# Mutational analysis of a minibinder against a YqcC-like domain-containing protein

The target was a YqcC-like domain-containing protein from Gammaproteobacteria.

Target sequence: MSTKHQQLPLLLNALTTALRASNLWQIEQPSTSALASRQPFCIDTLSFAQWLQFIFIEKMQEMLKKNLALPTQISLCPMAEEAFKEKGNTAAELINVIADIDELLSGKREQHLYVR

Starting binder sequence: NLEEEERELEEELRRLREEMREEAEKLAEEYGIEDPEEIYFYIDPKLYIKYYRVLQRYKEVKAAQ

Modelled complex:
Amino acid sequence: MSTKHQQLPLLLNALTTALRASNLWQIEQPSTSALASRQPFCIDTLSFAQWLQFIFIEKMQEMLKKNLALPTQISLCPMAEEAFKEKGNTAAELINVIADIDELLSGKREQHLYVR
Amino acid sequence: NLEEEERELEEELRRLREEMREEAEKLAEEYGIEDPEEIYFYIDPKLYIKYYRVLQRYKEVKAAQ
């Protein structure tokens, strides 16, 4: 089992925790039609936080369960920095966890806010 | 005027969605990935950010009317 497959579950748990701590985790699932968007990131129907919770985390967990190859080119942190900028420091841990996921999967960390 | 700006923003949003879809098609071919959910992880974040900023302005214009 690769280092990525061993570490990603820990980071997905941290991502869930960070979304909750930032008041971005929602109990109600978006509509079936919103989740079925054919646009990148469901950009027409979901917020970035909803996409993380209902699409990204679910997809990564499925790939781990099936022992599939994980993405090797990913850069979510710049998107998160833009989407969550009005949350201010409340989103600092969330930004860091997302950057950790980028670094684990792609070997790159494009982070400008809340750098540890 | 706000109605003209709204129409211009709607057209830009449509154009940007098409651009992201076109990039996804190129990435699917380049990386041999068939699952759209997976291919979107590879999209250039600059396109997302540009769309997101236009979308926020669009919402502001709509709210002002």
């Amino acid at each position: 089992m690769s280092t990525k497959h061993q570490q990603l579950p820990l980071l997905l748990n941290a991502l869930t925790t960070a979304l909750r701590a930032s008041n971005l985790w929602q109990i109600e699932q978006p509509s079936t039609s919103a989740l079925a968007s054919r646009q990148p990131f469901c950009i027409d129907t979901l917020s970035f936080a909803q996409w993380l919770q209902f699409i990204f985390i679910e997809k990564m967990q499925e790939m781990l369960k099936k022992n599939l190859a994980l993405p090797t080119q990913i850069s979510l942190c710049p998107m998160a920095e833009e989407a969550f900028k009005e949350k201010g420091n409340t989103a600092a841990e969330l930004i860091n966890v997302i950057a950790d996921i980028d670094e684990l999967l792609s070997g790159k960390r494009e982070q400008h806010l809340y750098v540890r | 005027n706000l109605e003209e700006e709204e129409r211009e923003l709607e057209e830009e949003l449509r154009r940007l969605r098409e651009e992201m879809r076109e990039e996804a098609e190129k990435l699917a071919e380049e990386y041999g990935i068939e699952d759209p959910e997976e291919i979107y992880f590879y999209i250039d974040p600059k396109l997302y950010i540009k769309y997101y900023r236009v979308l926020q302005r669009y919402k502001e214009v709509k709210a002002a009317q």

All structures and binding outcomes were computational predictions, not experimental measurements.

## Round 1: Y52F

Engineered into the parent (the best design so far, here the starting sequence), Y52F loosened predicted binding and was discarded. In binder helix 3, Phe52 still lay against target Glu82 and Ala83, but binder Tyr42 lost its hydrogen bond to the target Thr72 backbone. The tyrosine hydroxyl may have suited the polar surroundings of Glu82, although the local contacts showed no difference.

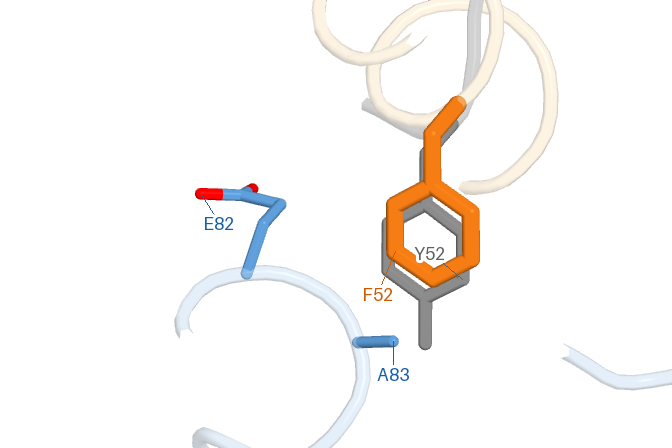
Y52F beside target Glu82 and Ala83, with the old side chain in gray, the new one in orange and target residues in blue. Dashes in these pictures mark polar contacts in a single prediction; some don't hold up in repeat predictions, and the text doesn't count them.

## Round 2: D35E/Y51N

Computed against the parent, D35E/Y51N was flat for binding and was not kept. Lengthening the binder's loop residue Asp35 removed its salt bridge to target Lys59, but binder Glu38 formed one instead, possibly compensating. In helix 3, Asn51 only grazed target Ile43, where the tyrosine had packed, while binder Leu55 came into contact with that residue.

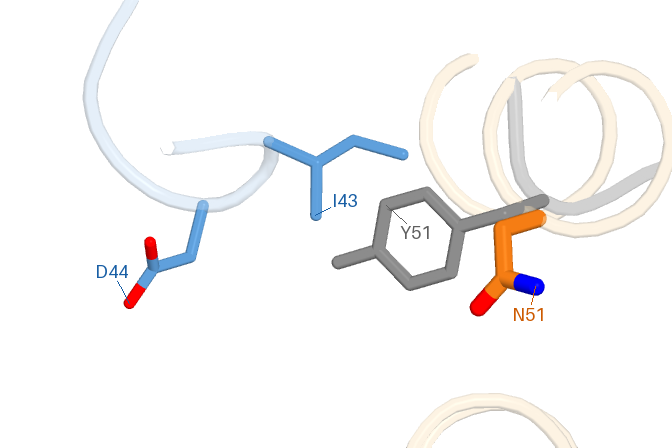
Y51N with target Ile43 and Asp44.

## Round 3: F41L

F41L was flagged for a predicted affinity gain and became the parent. In binder helix 2, Phe41 had contacted target Trp51, Phe56, Lys59, Met60, Pro71 and Ile74. Leucine kept all but Lys59 and Met60. A smaller, branched side chain may have fitted this largely hydrophobic pocket more comfortably than a rigid ring, despite touching less of it.

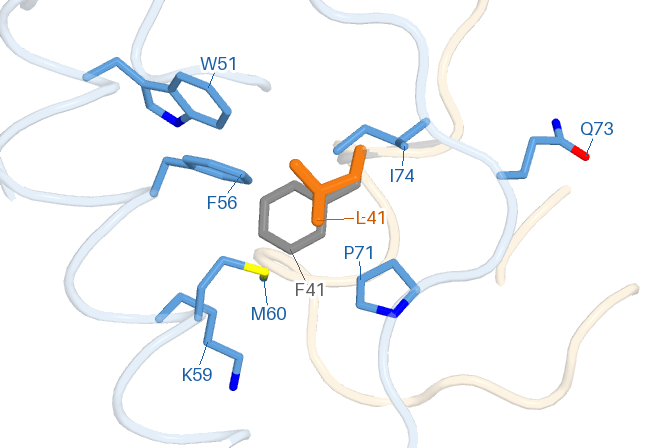
F41L among target Trp51, Phe56, Lys59, Met60, Pro71, Gln73 and Ile74.

## Round 4: Y42L/Y48L

Predicted binding after Y42L/Y48L was weaker, so the parent stood. In binder helix 2, Leu42 retained target Gln73 but lost Pro71 and the hydrogen bond to the Thr72 backbone. In helix 3, Leu48 retained target Phe41, Ile43 and Met79 but no longer reached target Phe48. Either the missing hydrogen bond or the reduced packing could have been responsible.

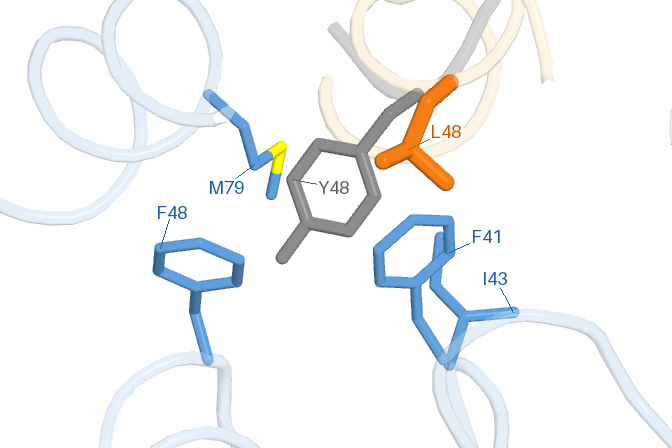
Y48L with target Phe41, Ile43, Phe48 and Met79.

## Round 5: R21S/L41S

With R21S/L41S present, the binder's hold was predicted to loosen sharply, and the pair was rejected. Binder Ser41 left target Trp51, Phe56 and Pro71, merely brushing Gln73 and Ile74. In helix 1, Ser21 lost the arginine's packing against target Pro40. Leaving a hydrophobic pocket to a small polar residue was a plausible cause, but neither mutation was tested alone.

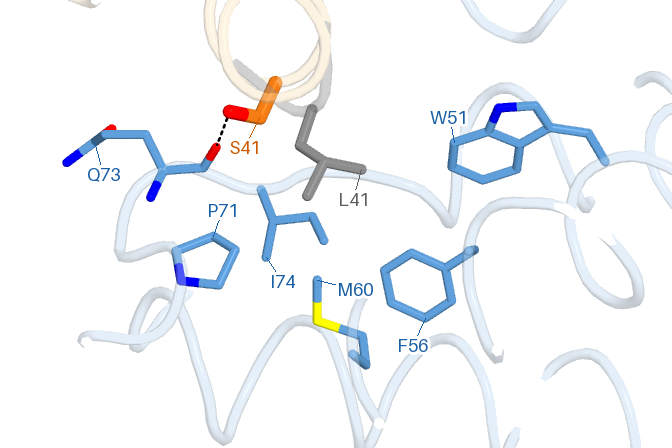
L41S with target Trp51, Phe56, Met60, Pro71, Gln73 and Ile74.

## Round 6: P45H

Compared with the parent, P45H produced looser modelled binding and was dropped. Pro45, early in binder helix 3, had rested on target Ser75, Pro78 and Met79. Histidine lost Pro78, and binder Leu41 lost target Ile74, suggesting that the larger ring disturbed the fit of neighboring residues too.

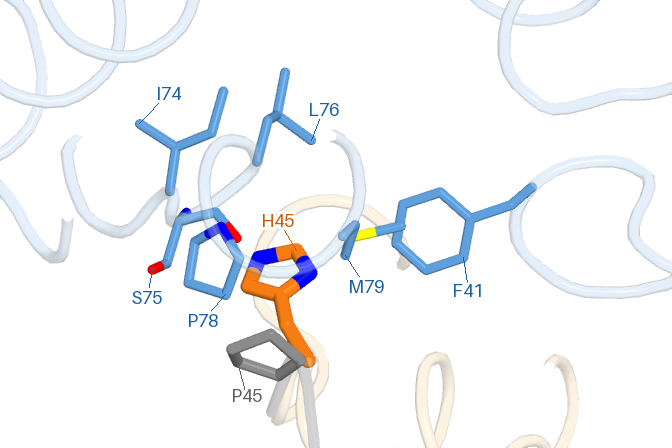
P45H with target Phe41, Ile74, Ser75, Leu76, Pro78 and Met79.

## Round 7: Y51F

Introduced into the parent, Y51F preserved predicted binding and was not carried forward. Binder Phe51 packed against target Ile43 as the tyrosine had. The hydroxyl appeared dispensable in this parent, as might be expected opposite an aliphatic side chain.

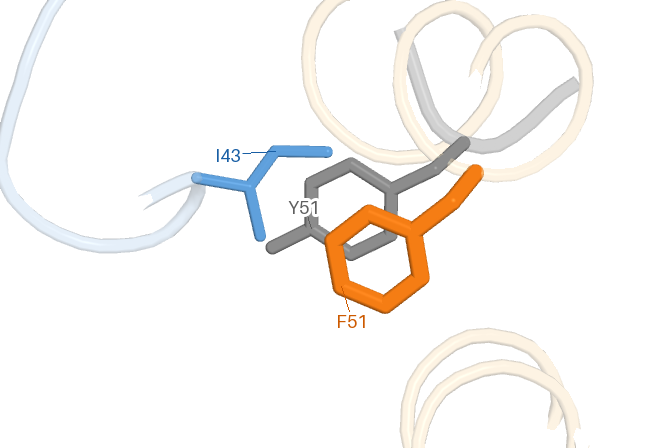
Y51F next to target Ile43.

## Round 8: I43S/I49Q

The computed outcome of I43S/I49Q was strongly negative for binding, and the parent was retained. The binder's loop residue Ile43 had covered target Pro40 and Phe41, whereas serine made no persistent contact. In helix 3, Gln49 kept target Pro78 but lost Glu82. The binder shifted, and its helix 1 lost contacts with target Gln39 and Pro40. One or both isoleucines probably helped to seat it through nonpolar packing.

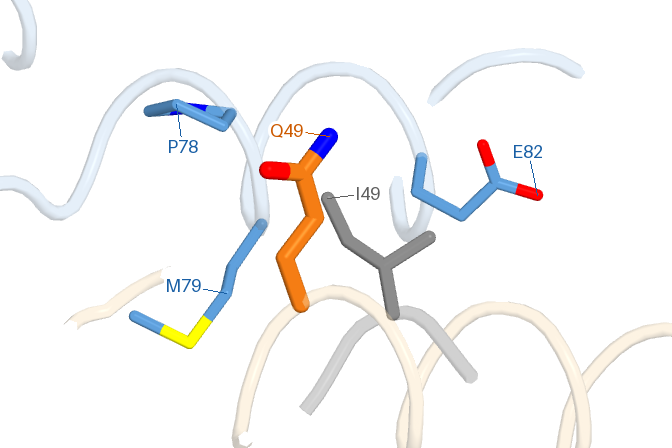
I49Q with target Pro78, Met79 and Glu82.

## Round 9: R53H

R53H was flagged for a predicted affinity loss and was set aside. Arg53, in binder helix 3, had formed a salt bridge with target Glu82. Histidine still touched and hydrogen-bonded to the glutamate, but this shorter, mostly neutral side chain apparently could not replace the charge pairing.

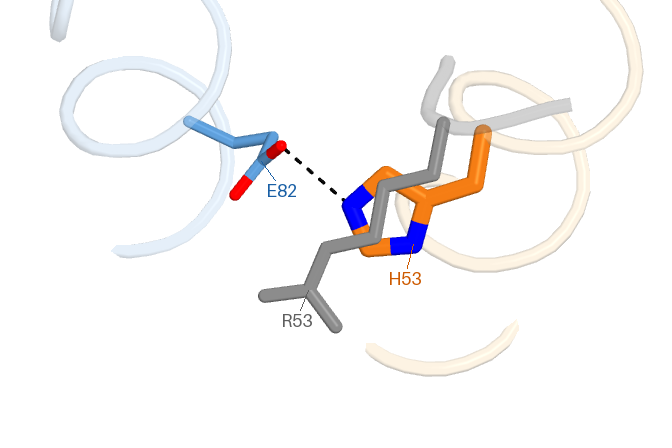
R53H opposite target Glu82.

## Round 10: P45N

Modelled binding after P45N was much weaker, and proline stayed. Binder Asn45 kept target Pro78 and Met79 and added hydrogen bonds to Ser75, including its backbone, so the contacts did not explain the loss. Since histidine had also fared worse, proline's rigidity near the start of the helix may have mattered, or burying a polar group may have been costly.

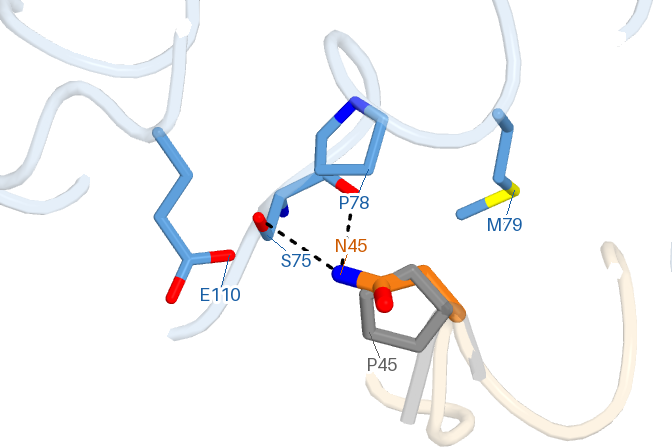
P45N with target Ser75, Pro78, Met79 and Glu110.

## Round 11: Y40M/Y52N

With Y40M/Y52N in place, the binder's hold was expected to loosen, and neither mutation was kept. In binder helix 2, Met40 lay against target Pro40 and Phe41 but gave up Gln39 and the hydrogen bond to the Arg38 backbone. Binder Asn52 scarcely reached target Glu82 and lost both packing and a backbone hydrogen bond at Ala83. Each tyrosine had combined a broad ring with a polar anchor, and their contributions could not be separated.

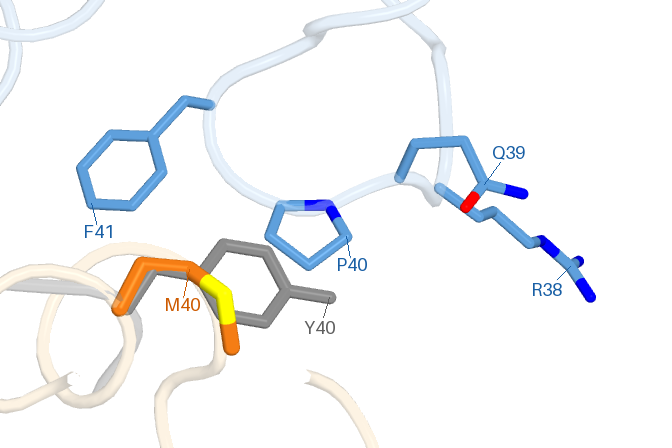
Y40M with target Arg38, Gln39, Pro40 and Phe41.

## Round 12: E38V/Y48M

Relative to the parent, E38V/Y48M produced tighter predicted binding, and both mutations were carried forward alongside F41L. In binder helix 2, Val38 kept the contact with target Met63, offering a nonpolar partner in place of a charged one, and binder Glu37 gained a salt bridge to target Lys59.

Binder Met48 settled on target Pro40 and Phe41, leaving Ile43, Phe48 and Met79, while binder Ile49 and Tyr52 picked up Met79. Better chemical matching at position 38 or repacking around the flexible methionine could have accounted for the gain.

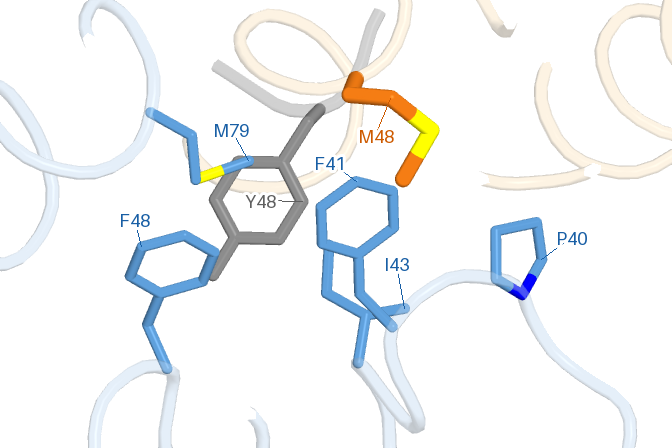
Y48M with target Pro40, Phe41, Ile43, Phe48 and Met79.

## Round 13: L41M

Engineered into the new parent, L41M left predicted binding about the same and was not adopted. Binder Met41 retained target Trp51 and Phe56 but exchanged Pro71 and Ile74 for Lys59 and Met60. The pocket seemed to accept either medium-sized hydrophobic residue. Because the original phenylalanine had also touched Lys59 and Met60, those contacts alone were unlikely to have been its drawback.

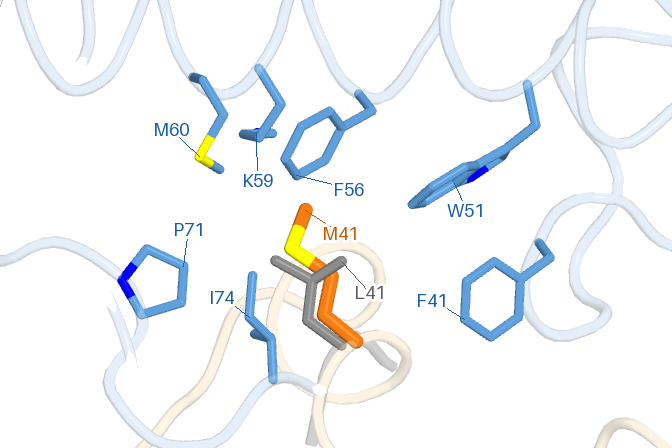
L41M among target Phe41, Trp51, Phe56, Lys59, Met60, Pro71 and Ile74.

## Round 14: I49L/Y51D

Computed against the parent, I49L/Y51D was strongly negative for binding and was rejected. Binder Leu49 kept target Pro78 and Met79 but lost Glu82. Binder Asp51 still touched target Ile43 but lacked the tyrosine's hydrogen bond to Gln39, and binder Tyr40 lost its bond to the target Arg38 backbone. As asparagine and phenylalanine had been tolerated at position 51 in earlier parents, placing a charge against nonpolar Ile43 was a plausible liability.

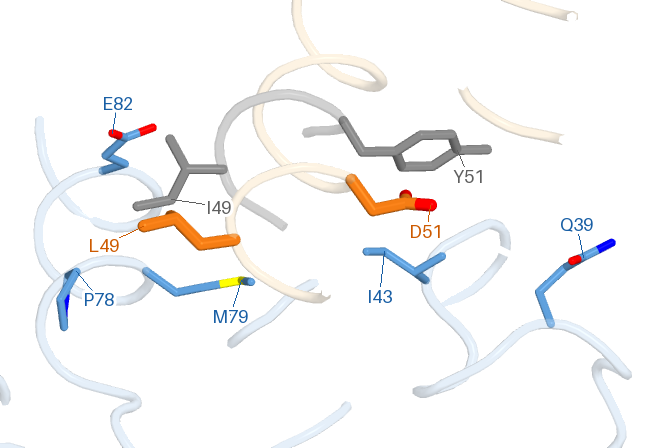
I49L/Y51D with target Gln39, Ile43, Pro78, Met79 and Glu82.

## Round 15: P36L/Y52F

P36L/Y52F was flagged for a predicted drop in affinity, leaving the parent unchanged. Pro36, at the start of binder helix 2, had made no stable contact, and leucine only skimmed target Arg38. Binder Phe52 kept target Ile43 but traded Met79, Glu82 and Ala83 for Phe48. The outcome agreed with that of Y52F alone, although removing the proline may also have contributed.

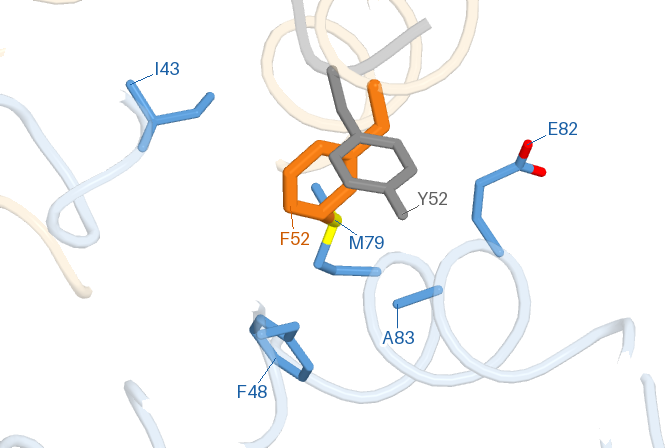
Y52F with target Ile43, Phe48, Met79, Glu82 and Ala83.

## Round 16: E37Q/L55Y

With E37Q/L55Y present, the binder's hold was predicted to stay about level, and the parent was kept. Binder Gln37 gave up the salt bridge to target Lys59, instead hydrogen-bonding to the backbone of Ser37 and Gln39 and packing against Cys42 and Ile55. In helix 3, Tyr55 touched target Ile43 as leucine had. The binder moved on the target, and the new contacts may have offset those lost.

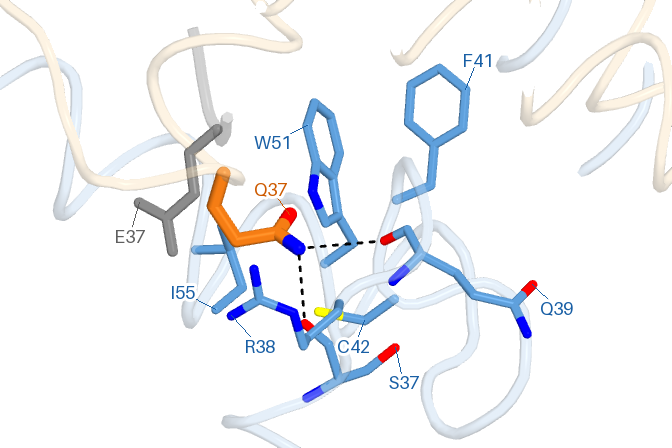
E37Q with target Ser37, Arg38, Gln39, Phe41, Cys42, Trp51 and Ile55.

## Round 17: I49L

Compared with the parent, I49L produced roughly equivalent modelled binding and was not retained. Binder Leu49 contacted target Glu82 but no longer Pro78 or Met79, at little apparent cost. This tolerance pointed to Y51D, alone or in combination with leucine, as the source of the large loss in round 14.

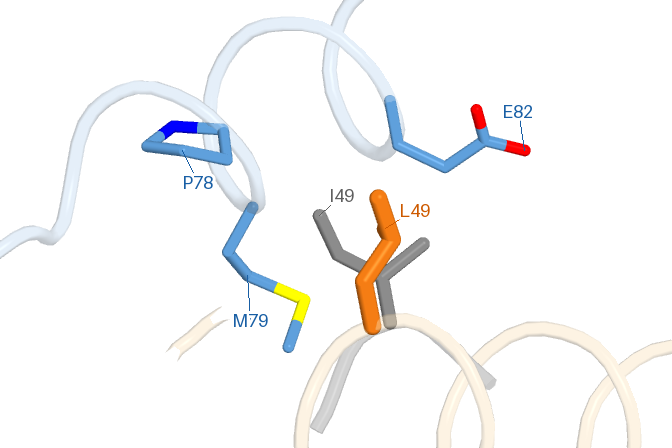
I49L with target Pro78, Met79 and Glu82.

## Round 18: E37Q/Y52F

In the binder, E37Q/Y52F gave far looser predicted binding than the parent and was discarded. Binder Gln37 made the same contacts as in round 16, and the binder again shifted, losing the hydrogen bond from its Tyr42 to the target Thr72 backbone. Binder Phe52 kept the tyrosine's packing partners, so its contacts did not explain the size of the loss. The hydroxyl may have mattered more in the shifted arrangement.

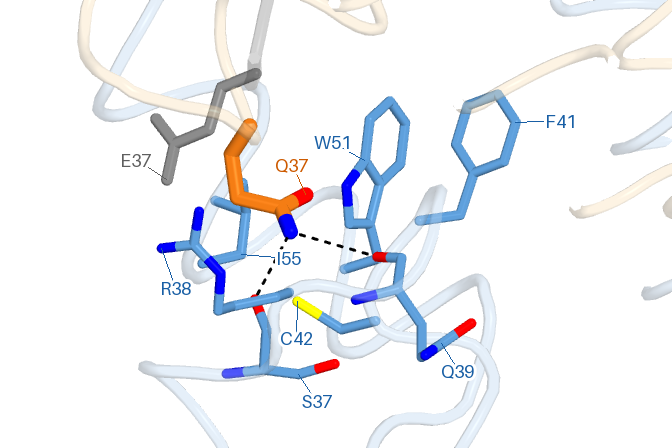
E37Q beside target Ser37, Arg38, Gln39, Phe41, Cys42, Trp51 and Ile55.

## Round 19: Y42F

Introduced into the parent, Y42F greatly loosened predicted binding and was rejected. Binder Tyr42 had hydrogen-bonded to both the backbone and side chain of target Thr72. Phenylalanine lost these bonds and lay against target Met63, Leu70 and Pro71, with its backbone bonding to Gln73. The binder shifted, and its Leu41 lost target Ile74. The hydroxyl therefore appeared to help hold helix 2 in register.

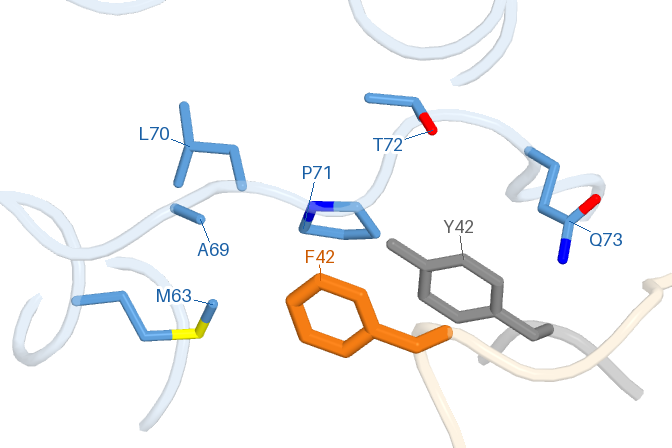
Y42F with target Met63, Ala69, Leu70, Pro71, Thr72 and Gln73.

## Final design: E38V/F41L/Y48M

The best design combined the mutations of rounds 3 and 12. It was predicted to bind better than the starting sequence, and its interface was modelled with confidence.

Final binder sequence: NLEEEERELEEELRRLREEMREEAEKLAEEYGIEDPEVIYLYIDPKLMIKYYRVLQRYKEVKAAQ

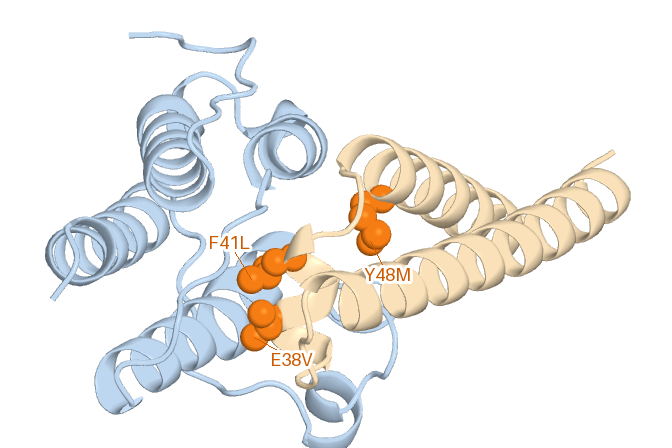
The final complex, with the target in pale blue, the binder in pale orange and the E38V/F41L/Y48M side chains as orange spheres.

## What the predictions favored

In binder helix 2, the predictions favored leucine or methionine at position 41, facing target Trp51 and Phe56, and tyrosine at 42, bonded to target Thr72. In helix 3, they favored proline at 45, tyrosine at 52 and arginine at 53, the last paired with target Glu82. Nonpolar Val38 and Met48 were favored together, the first against target Met63 and the second against target Pro40 and Phe41. Support for binder Tyr40 and Ile43, on that same target loop, came only from double mutants. Binder position 49 accepted isoleucine or leucine, and position 51 tolerated the neutral replacements tried.

The predictions argued against removing the hydroxyl at binder position 42 or 52, replacing Pro45 with a polar residue, or giving up the charge at 53. Paired mutations also cautioned against serine at 41 or 43 and aspartate at 51. Extra contacts or hydrogen bonds did not by themselves improve predicted binding, which seemed to depend on well-fitted hydrophobic side chains held in place by specific polar anchors.